The target is a bacterial DNA-binding transcriptional regulator of the ArsR family.

Target sequence: MGSAMGSDVLDLTFAALADPTRRAMLARLASGEATVNELAEPFALSQPAISKHLKVLERAGLISRSRAAQTRPCRLEAARLQEVAQWVAPYRALWEDSFDRLDALLQSTQPATTTSTPTPKGKRHVRKP

Starting binder: SGLSEEERREKALKAFEKWFSEKMKKVEEVLENGGDPEKIEKALEAPKEMKSFFDDIFKIVES

The two are predicted to dock like this:
Amino acid sequence: MGSAMGSDVLDLTFAALADPTRRAMLARLASGEATVNELAEPFALSQPAISKHLKVLERAGLISRSRAAQTRPCRLEAARLQEVAQWVAPYRALWEDSFDRLDALLQSTQPATTTSTPTPKGKRHVRKP
Amino acid sequence: SGLSEEERREKALKAFEKWFSEKMKKVEEVLENGGDPEKIEKALEAPKEMKSFFDDIFKIVES
């Protein structure tokens, strides 16, 4: 008996998502399936390293691998990722507020140069008789 | 574990709030102590990585 997403599955999935390289691999797969070689090239990873990442993602249910072609392309399993997003979605406003505070702190430490400069989108080109 | 899904979410949120508050306090301390750019960059690594984690997840899901 478990919740909509059981504790073990949730832990496994968050552990898989903790690695920025694995998140970048998932982002690539959001654009379409890819072979192992196509996934490995942008990351400059050895075959054992890429295979380890793929096993973690597959065990978490975040990807699947085709058996229909010799190259066994990888596909994103969006339903599992959506379950994670749904799990954290009620707290999204809190996360965004925290990061807005971070951005404000960083801006307040910038050199005091142009807090008064508006965006130039309304330059003189808007003026038309 | 034996916690309900709702209890696990609440516990995770409290842990995040505590963790983030501690990291921001560290950044503020570095700024108060001279604002060494290297120390600021180091203190910001974890908060920026966490922001990246959430940004990445929602971007992928919303694409």
């Amino acid at each position: 008996m478990g919740s909509a997403m059981g504790s073990d599955v949730l832990d496994l999935t968050f552990a898989a998502l903790a690695d920025p390289t694995r998140r970048a691999m998932l982002a690539r797969l959001a654009s379409g399936e890819a072979t192992v070689n196509e996934l490995a090239e942008p990351f400059a990873l050895s075959q054992p390293a890429i295979s380890k990442h793929l096993k973690v993602l597959e065990r978490a249910g975040l990807i699947s691998r085709s058996r229909a072609a010799q190259t066994r392309p990888c596909r994103l399993e969006a339903a599992r990722l959506q379950e994670v997003a749904q799990w954290v979605a009620p707290y999204r406003a809190l996360w965004e507020d925290s990061f807005d505070r971070l951005d404000a702190l960083l801006q307040s430490t910038q050199p005091a140069t142009t807090t008064s400069t508006p965006t130039p989108k309304g330059k003189r080109h808007v003026r038309k008789p | 574990s034996g916690l309900s899904e709702e209890e696990r979410r609440e516990k995770a949120l409290k842990a995040f709030e505590k963790w983030f508050s501690e990291k921001m306090k560290k950044v503020e301390e570095v700024l108060e102590n001279g604002g060494d750019p290297e120390k600021i960059e180091k203190a910001l690594e974890a908060p920026k990585e966490m922001k990246s984690f959430f940004d990445d997840i929602f971007k992928i899901v919303e694409s």

Every structure and outcome here is a model's prediction, not an experimental measurement.

## Mutant 1

Problem: Binder V27, in helix 1, touches target L105, while loop residue G35 has no steady partner. What would you expect from V27→I with G35→P?

Solution: Expect stronger binding. This mutant becomes the reference, the design that further swaps build on and are compared with. The pose shifts: I27 meets target W95 and L102, and P35 meets L105, L106 and T109. Added nonpolar contact may help, but neither swap can be credited alone.

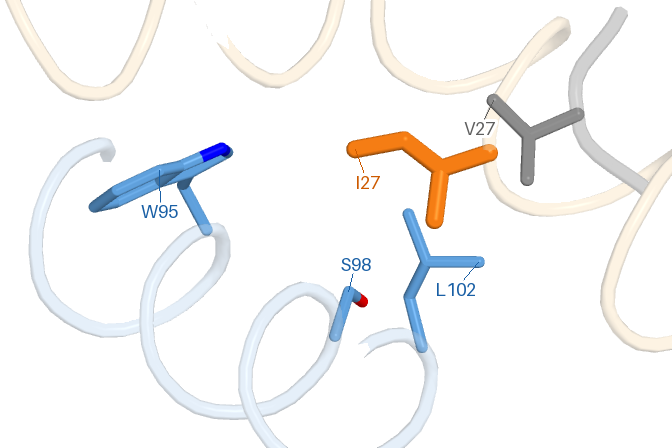
V27→I by target W95, S98 and L102, with the old binder overlaid on the new pose (old side chain gray, new orange, target blue). Only one of the repeated predictions is pictured each time, with dashes for its possible hydrogen bonds; some don't hold up in repeat predictions, and the text doesn't count them.

## Mutant 2

Problem: Binder G2 and S63, in the terminal loops, lack steady contacts. Do G2→N and S63→Q leave affinity intact?

Solution: Yes, predicted affinity is about the same, and the reference stays. Q63 only grazes target A30 and N2 finds no partner, so both probably contribute little.

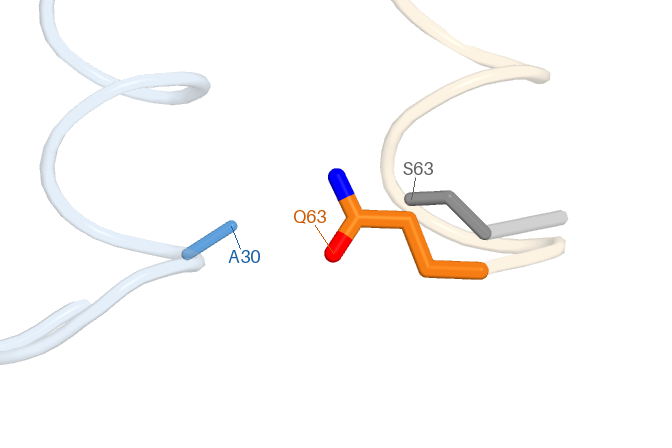
S63→Q beside target A30.

## Mutant 3

Problem: Binder L44, in helix 2, brushes target L102 and L106. Does L44→R make a weaker binder?

Solution: Yes, it is predicted to be weaker. R44 forms a salt bridge with target D103, which may not repay placing a charge beside leucines.

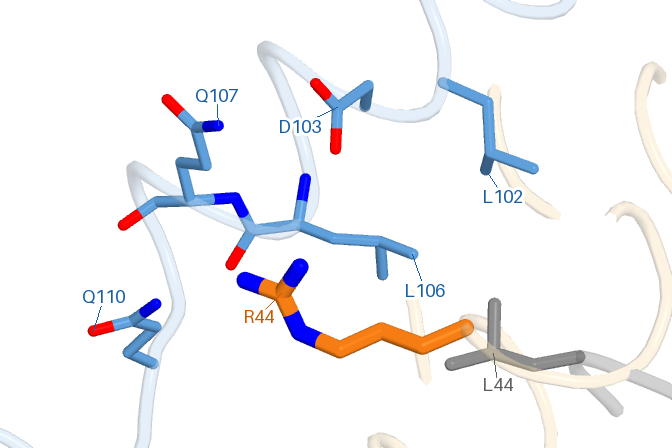
L44→R near target L102, D103 and L106.

## Mutant 4

Problem: Binder K18 (helix 1) has no steady contact, while F54 (helix 2) nestles among target V88, Y91, R92 and W95. What would you expect from K18→Y with F54→D?

Solution: Expect far weaker binding. No reliable pose emerges. Putting a carboxylate in F54's largely nonpolar pocket is the likelier cause, though it is not tested alone.

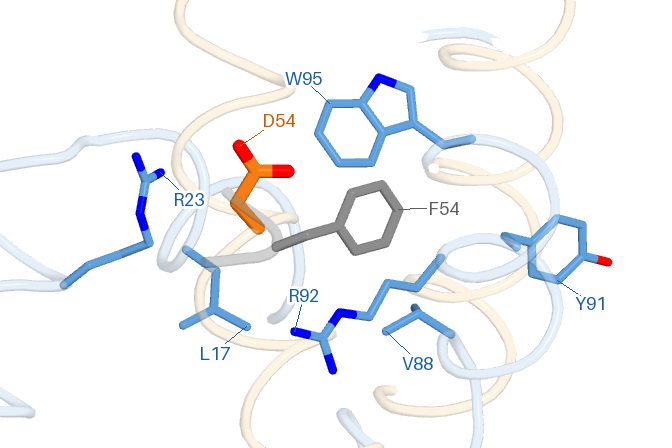
F54→D overlaid on the earlier pose, among target V88, Y91, R92 and W95.

## Mutant 5

Problem: Neither K18 nor W19 of binder helix 1 steadily touches the target. Do K18→E and W19→M leave affinity intact?

Solution: No, predicted affinity drops sharply. Neither new residue makes steady contact, and little changes elsewhere, so the contacts do not explain the loss.

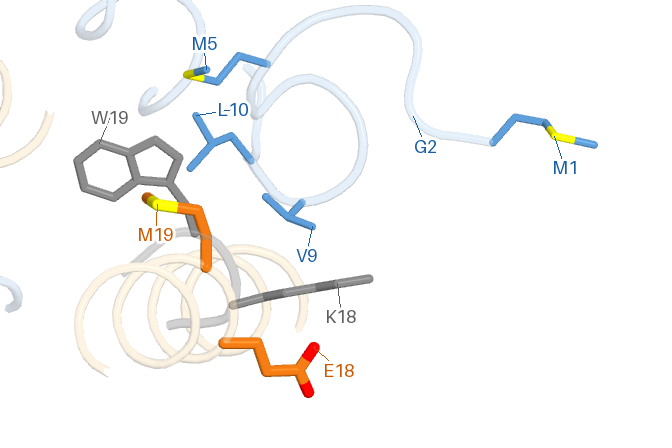
K18→E and W19→M with target M1, M5, V9 and L10.

## Mutant 6

Problem: Binder F20 (helix 1) lies against target Y91 and W95, and S52 (helix 2) hydrogen-bonds to target R23. Do F20→V and S52→E weaken binding?

Solution: Yes, modelled binding is weaker. V20 loses both aromatic partners, E52 merely skims R23, and binder E62 loses its salt bridge to target R92. Either swap could be responsible.

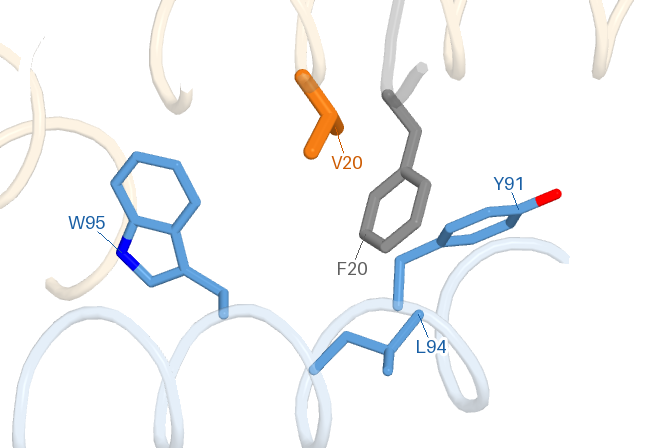
F20→V near target Y91, L94 and W95.

## Mutant 7

Problem: Binder F20 touches target Y91 and W95, while V61 (helix 2) rests on target L81, Q82 and A85. What would you expect from F20→L with V61→A?

Solution: Expect much weaker binding. The binder cannot be placed with confidence. Shrinking two nonpolar side chains at once plausibly removes too much packing.

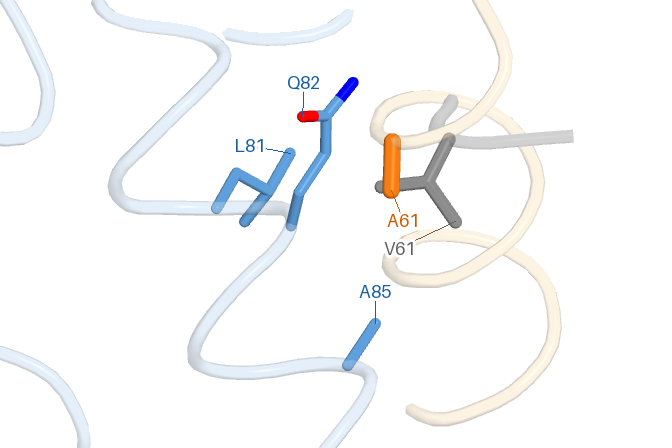
V61→A beside target L81, Q82 and A85.

## Mutant 8

Problem: Binder D56, in helix 2, forms a salt bridge with target R23. Does D56→K leave affinity intact?

Solution: No, computed affinity falls steeply, and no dependable pose is found. Reversing the charge probably turns attraction to R23 into repulsion.

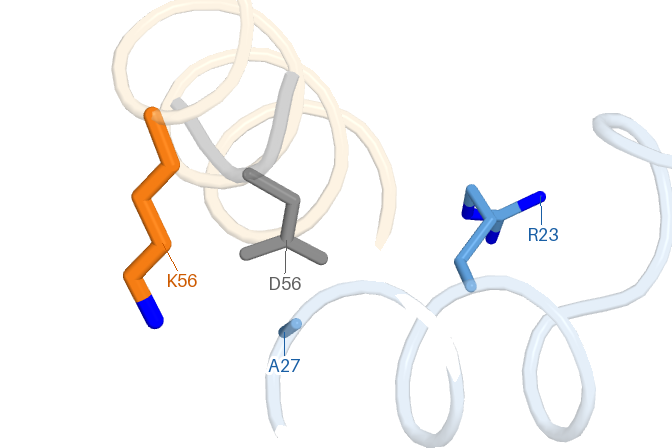
D56→K near target R23 and A27.

## Mutant 9

Problem: Binder E62, late in helix 2, pairs with target R92. Does E62→D make a weaker binder?

Solution: No, predicted binding is roughly unchanged, and the reference stands. The shorter aspartate loses the salt bridge, suggesting that this pairing is dispensable.

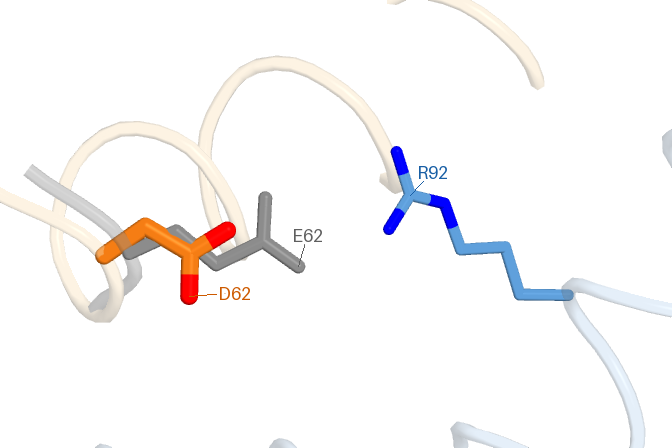
E62→D with target R92.

## Mutant 10

Problem: Binder P47, within helix 2, contacts target F99 and L102. What would you expect from P47→N?

Solution: Expect far stronger binding. This mutant becomes the reference. N47 sits against target W95 and F99 and hydrogen-bonds to W95. That bond probably helps, and removing a proline may also steady the helix.

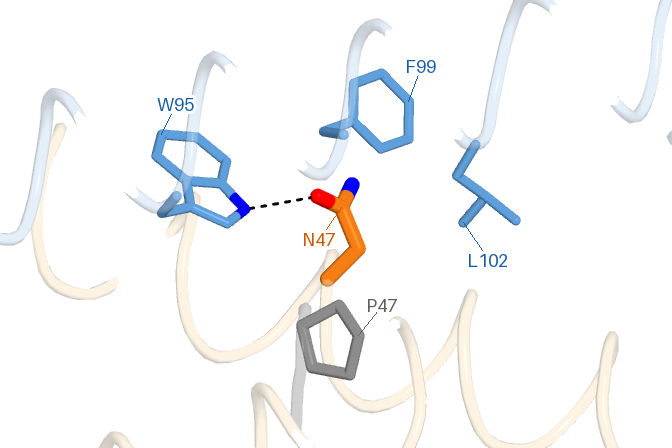
P47→N among target W95, F99 and L102.

## Mutant 11

Problem: Binder M50, in helix 2, leans on target W95. Does M50→I leave affinity intact?

Solution: Yes, predicted affinity holds, and the reference keeps M50. Isoleucine also reaches W95, apparently supplying comparable nonpolar surface.

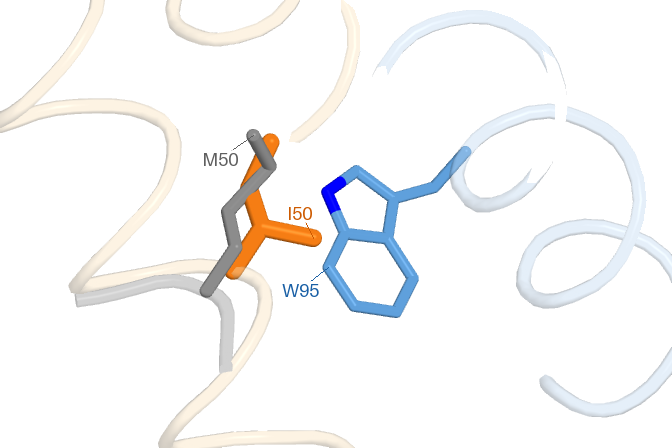
M50→I beside target W95.

## Mutant 12

Problem: In binder helix 2, F54 contacts target V88, Y91, R92 and W95, and F58 contacts A85, V88, A89 and R92. Do F54→W and F58→I weaken binding?

Solution: Yes, computed binding weakens. W54 keeps the same partners, but I58 retains only R92, and binder V61 loses target A85. Thinner packing around position 58 may be the cause, though tryptophan's bulk could contribute.

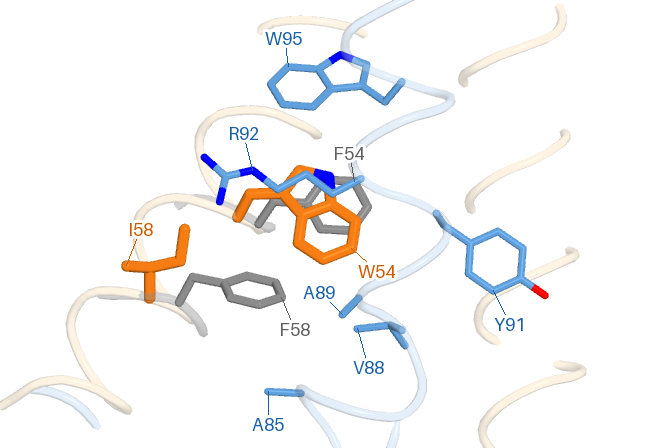
F54→W and F58→I near target A85, V88, R92 and W95.

## Mutant 13

Problem: Binder M50 has target W95 as its only steady partner. What would you expect from M50→F?

Solution: Expect roughly unchanged binding, with the reference retained. F50 still touches W95, so this position seems to accept varied nonpolar shapes.

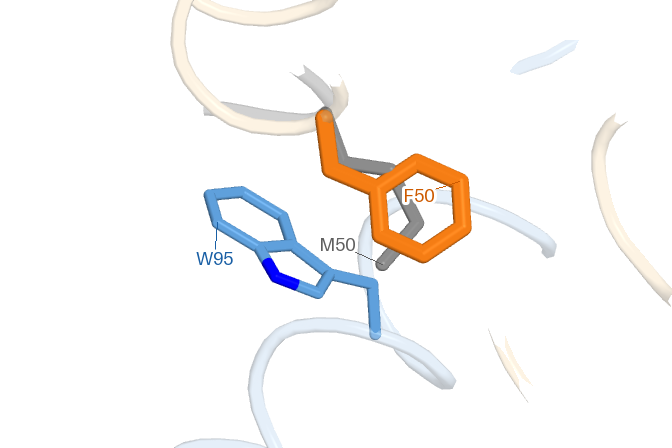
M50→F beside target W95.

## Mutant 14

Problem: Binder A12, in helix 1, tucks against target L10, F14 and W87. Does A12→R leave affinity intact?

Solution: Yes, modelled affinity is similar, and the reference stays. R12 gives up those contacts and just brushes target D11, whose opposite charge may compensate.

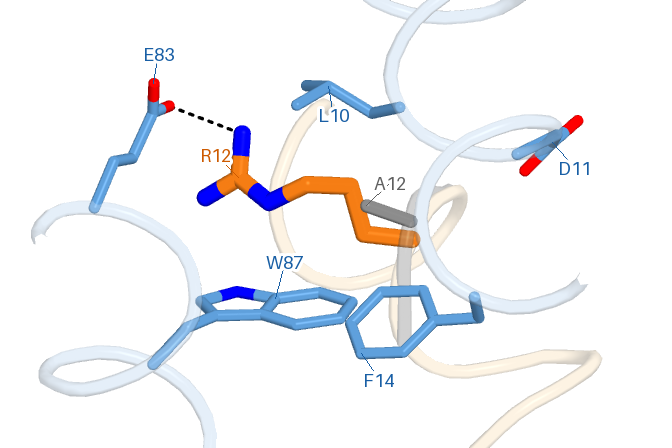
A12→R near target L10, D11, F14 and W87.

## Mutant 15

Problem: In binder helix 2, M50 touches target W95, and I60 fits against target L26, A27 and L81. Do M50→F and I60→W make a weaker binder?

Solution: Yes, the prediction is weaker. F50 keeps W95, while W60 keeps isoleucine's partners and adds target R23. Since M50→F alone is neutral, I60→W is the likely cause, perhaps through crowding.

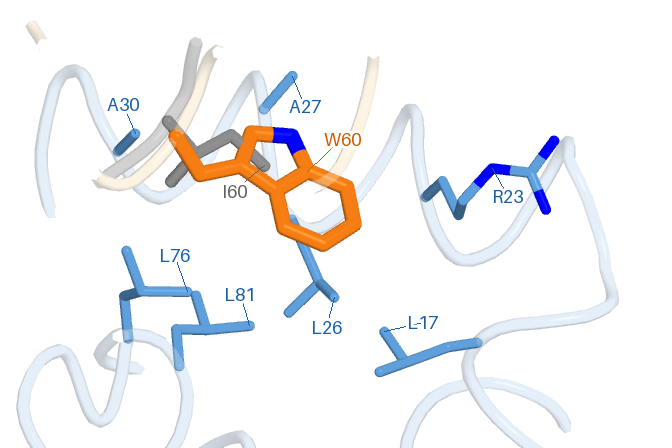
I60→W among target R23, L26, A27 and L81.

## Mutant 16

Problem: In binder helix 1, L13 touches target W87, and I27 touches target S98 and L102. What would you expect from L13→V with I27→M?

Solution: Expect about the same binding, so neither swap is kept. V13 retains W87, and M27 adds target W95 and F99. The extra contacts bring no evident net benefit.

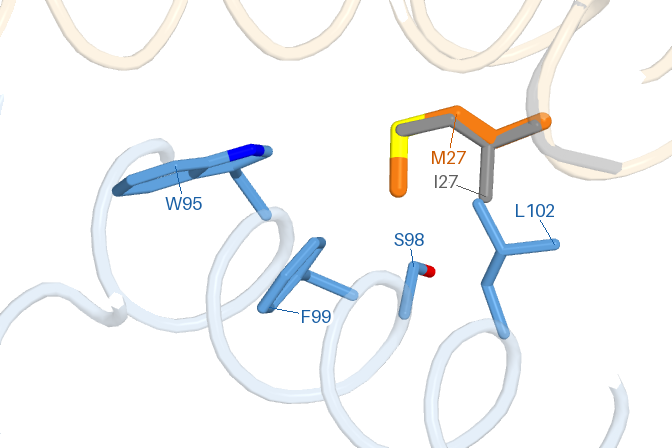
I27→M near target W95, S98, F99 and L102.

## Mutant 17

Problem: Binder I27 meets target S98 and L102, and binder F54 sits among target V88, Y91, R92 and W95. Do I27→V and F54→R leave affinity intact?

Solution: No, predicted affinity plunges. V27 hardly reaches S98. R54 pairs with target E96 but keeps only W95 of the old partners, and binder N47 loses its hydrogen bond. As in mutant 4, charge seems ill suited to position 54, though both cases involve a second swap.

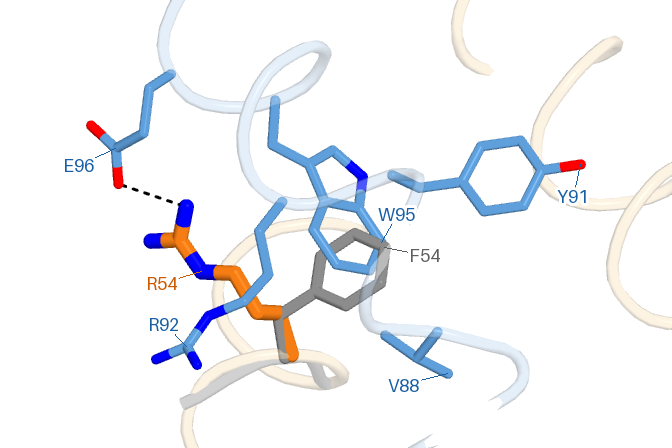
F54→R among target V88, Y91, R92, W95 and E96.

## Mutant 18

Problem: Binder F16, in helix 1, presses against target F14, V88 and Y91. Does F16→V weaken binding?

Solution: Yes, modelled binding declines. V16 has the same neighbours, but probably fills this aromatic patch less fully than a ring does.

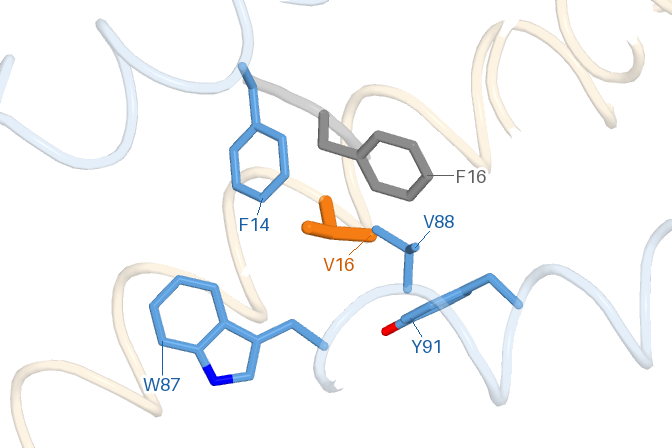
F16→V near target F14, W87, V88 and Y91.

## Mutant 19

Problem: In binder helix 2, D55 grazes target R92, while F58 covers target A85, V88, A89 and R92. What would you expect from D55→W with F58→D?

Solution: Expect weaker binding. W55 finds no steady partner, and D58 trades the ring's packing for a salt bridge with R92. That is probably a poor exchange, though neither swap is isolated.

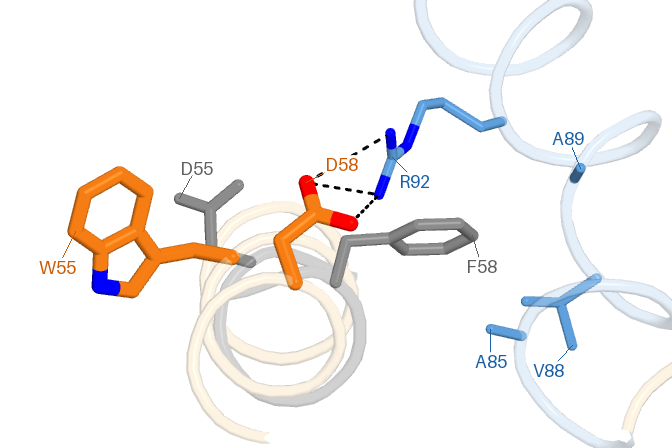
F58→D and D55→W near target A85, V88, A89 and R92.

## What the target wants

The best design overall is mutant 10, which carries V27→I, G35→P and P47→N and is predicted to bind far better than the start.

Final binder: SGLSEEERREKALKAFEKWFSEKMKKIEEVLENGPDPEKIEKALEANKEMKSFFDDIFKIVES

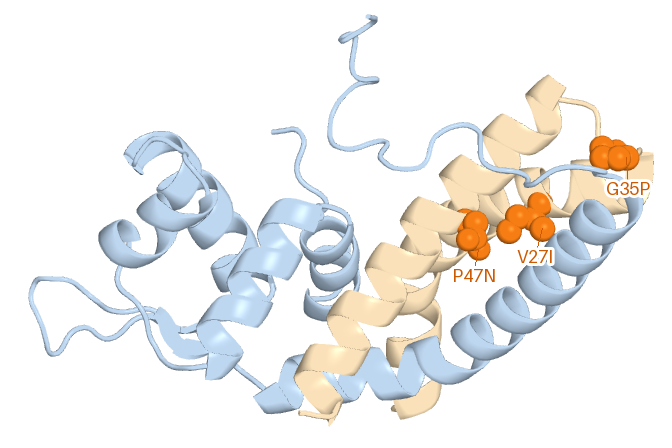
The final complex, with the target pale blue, the binder pale orange and side chains that differ from the start as orange spheres.

The predictions favor two helices presenting a broad nonpolar face to the target's helical stretch from L81 to T109. On the binder, they favor phenylalanine at 16 and, judging from paired swaps, at 20, 54 and 58, around target V88, Y91 and W95. Medium aliphatic side chains appear to suit binder positions 60 and 61, and I27 and P35 are favored as a pair.

The best-supported polar choices on the binder are N47, hydrogen-bonded to target W95, and D56, paired with target R23. Binder position 50 accepts methionine, isoleucine or phenylalanine, while 2, 12, 62 and 63 tolerate the swaps tried.

The predictions argue against positive charge at binder positions 44 and 56 and against shrinking F16. Less directly, they disfavor charge at 54 or 58, tryptophan at 60, and K18→E with W19→M. Overall, they favor preserving nonpolar packing over trading it for a new salt bridge.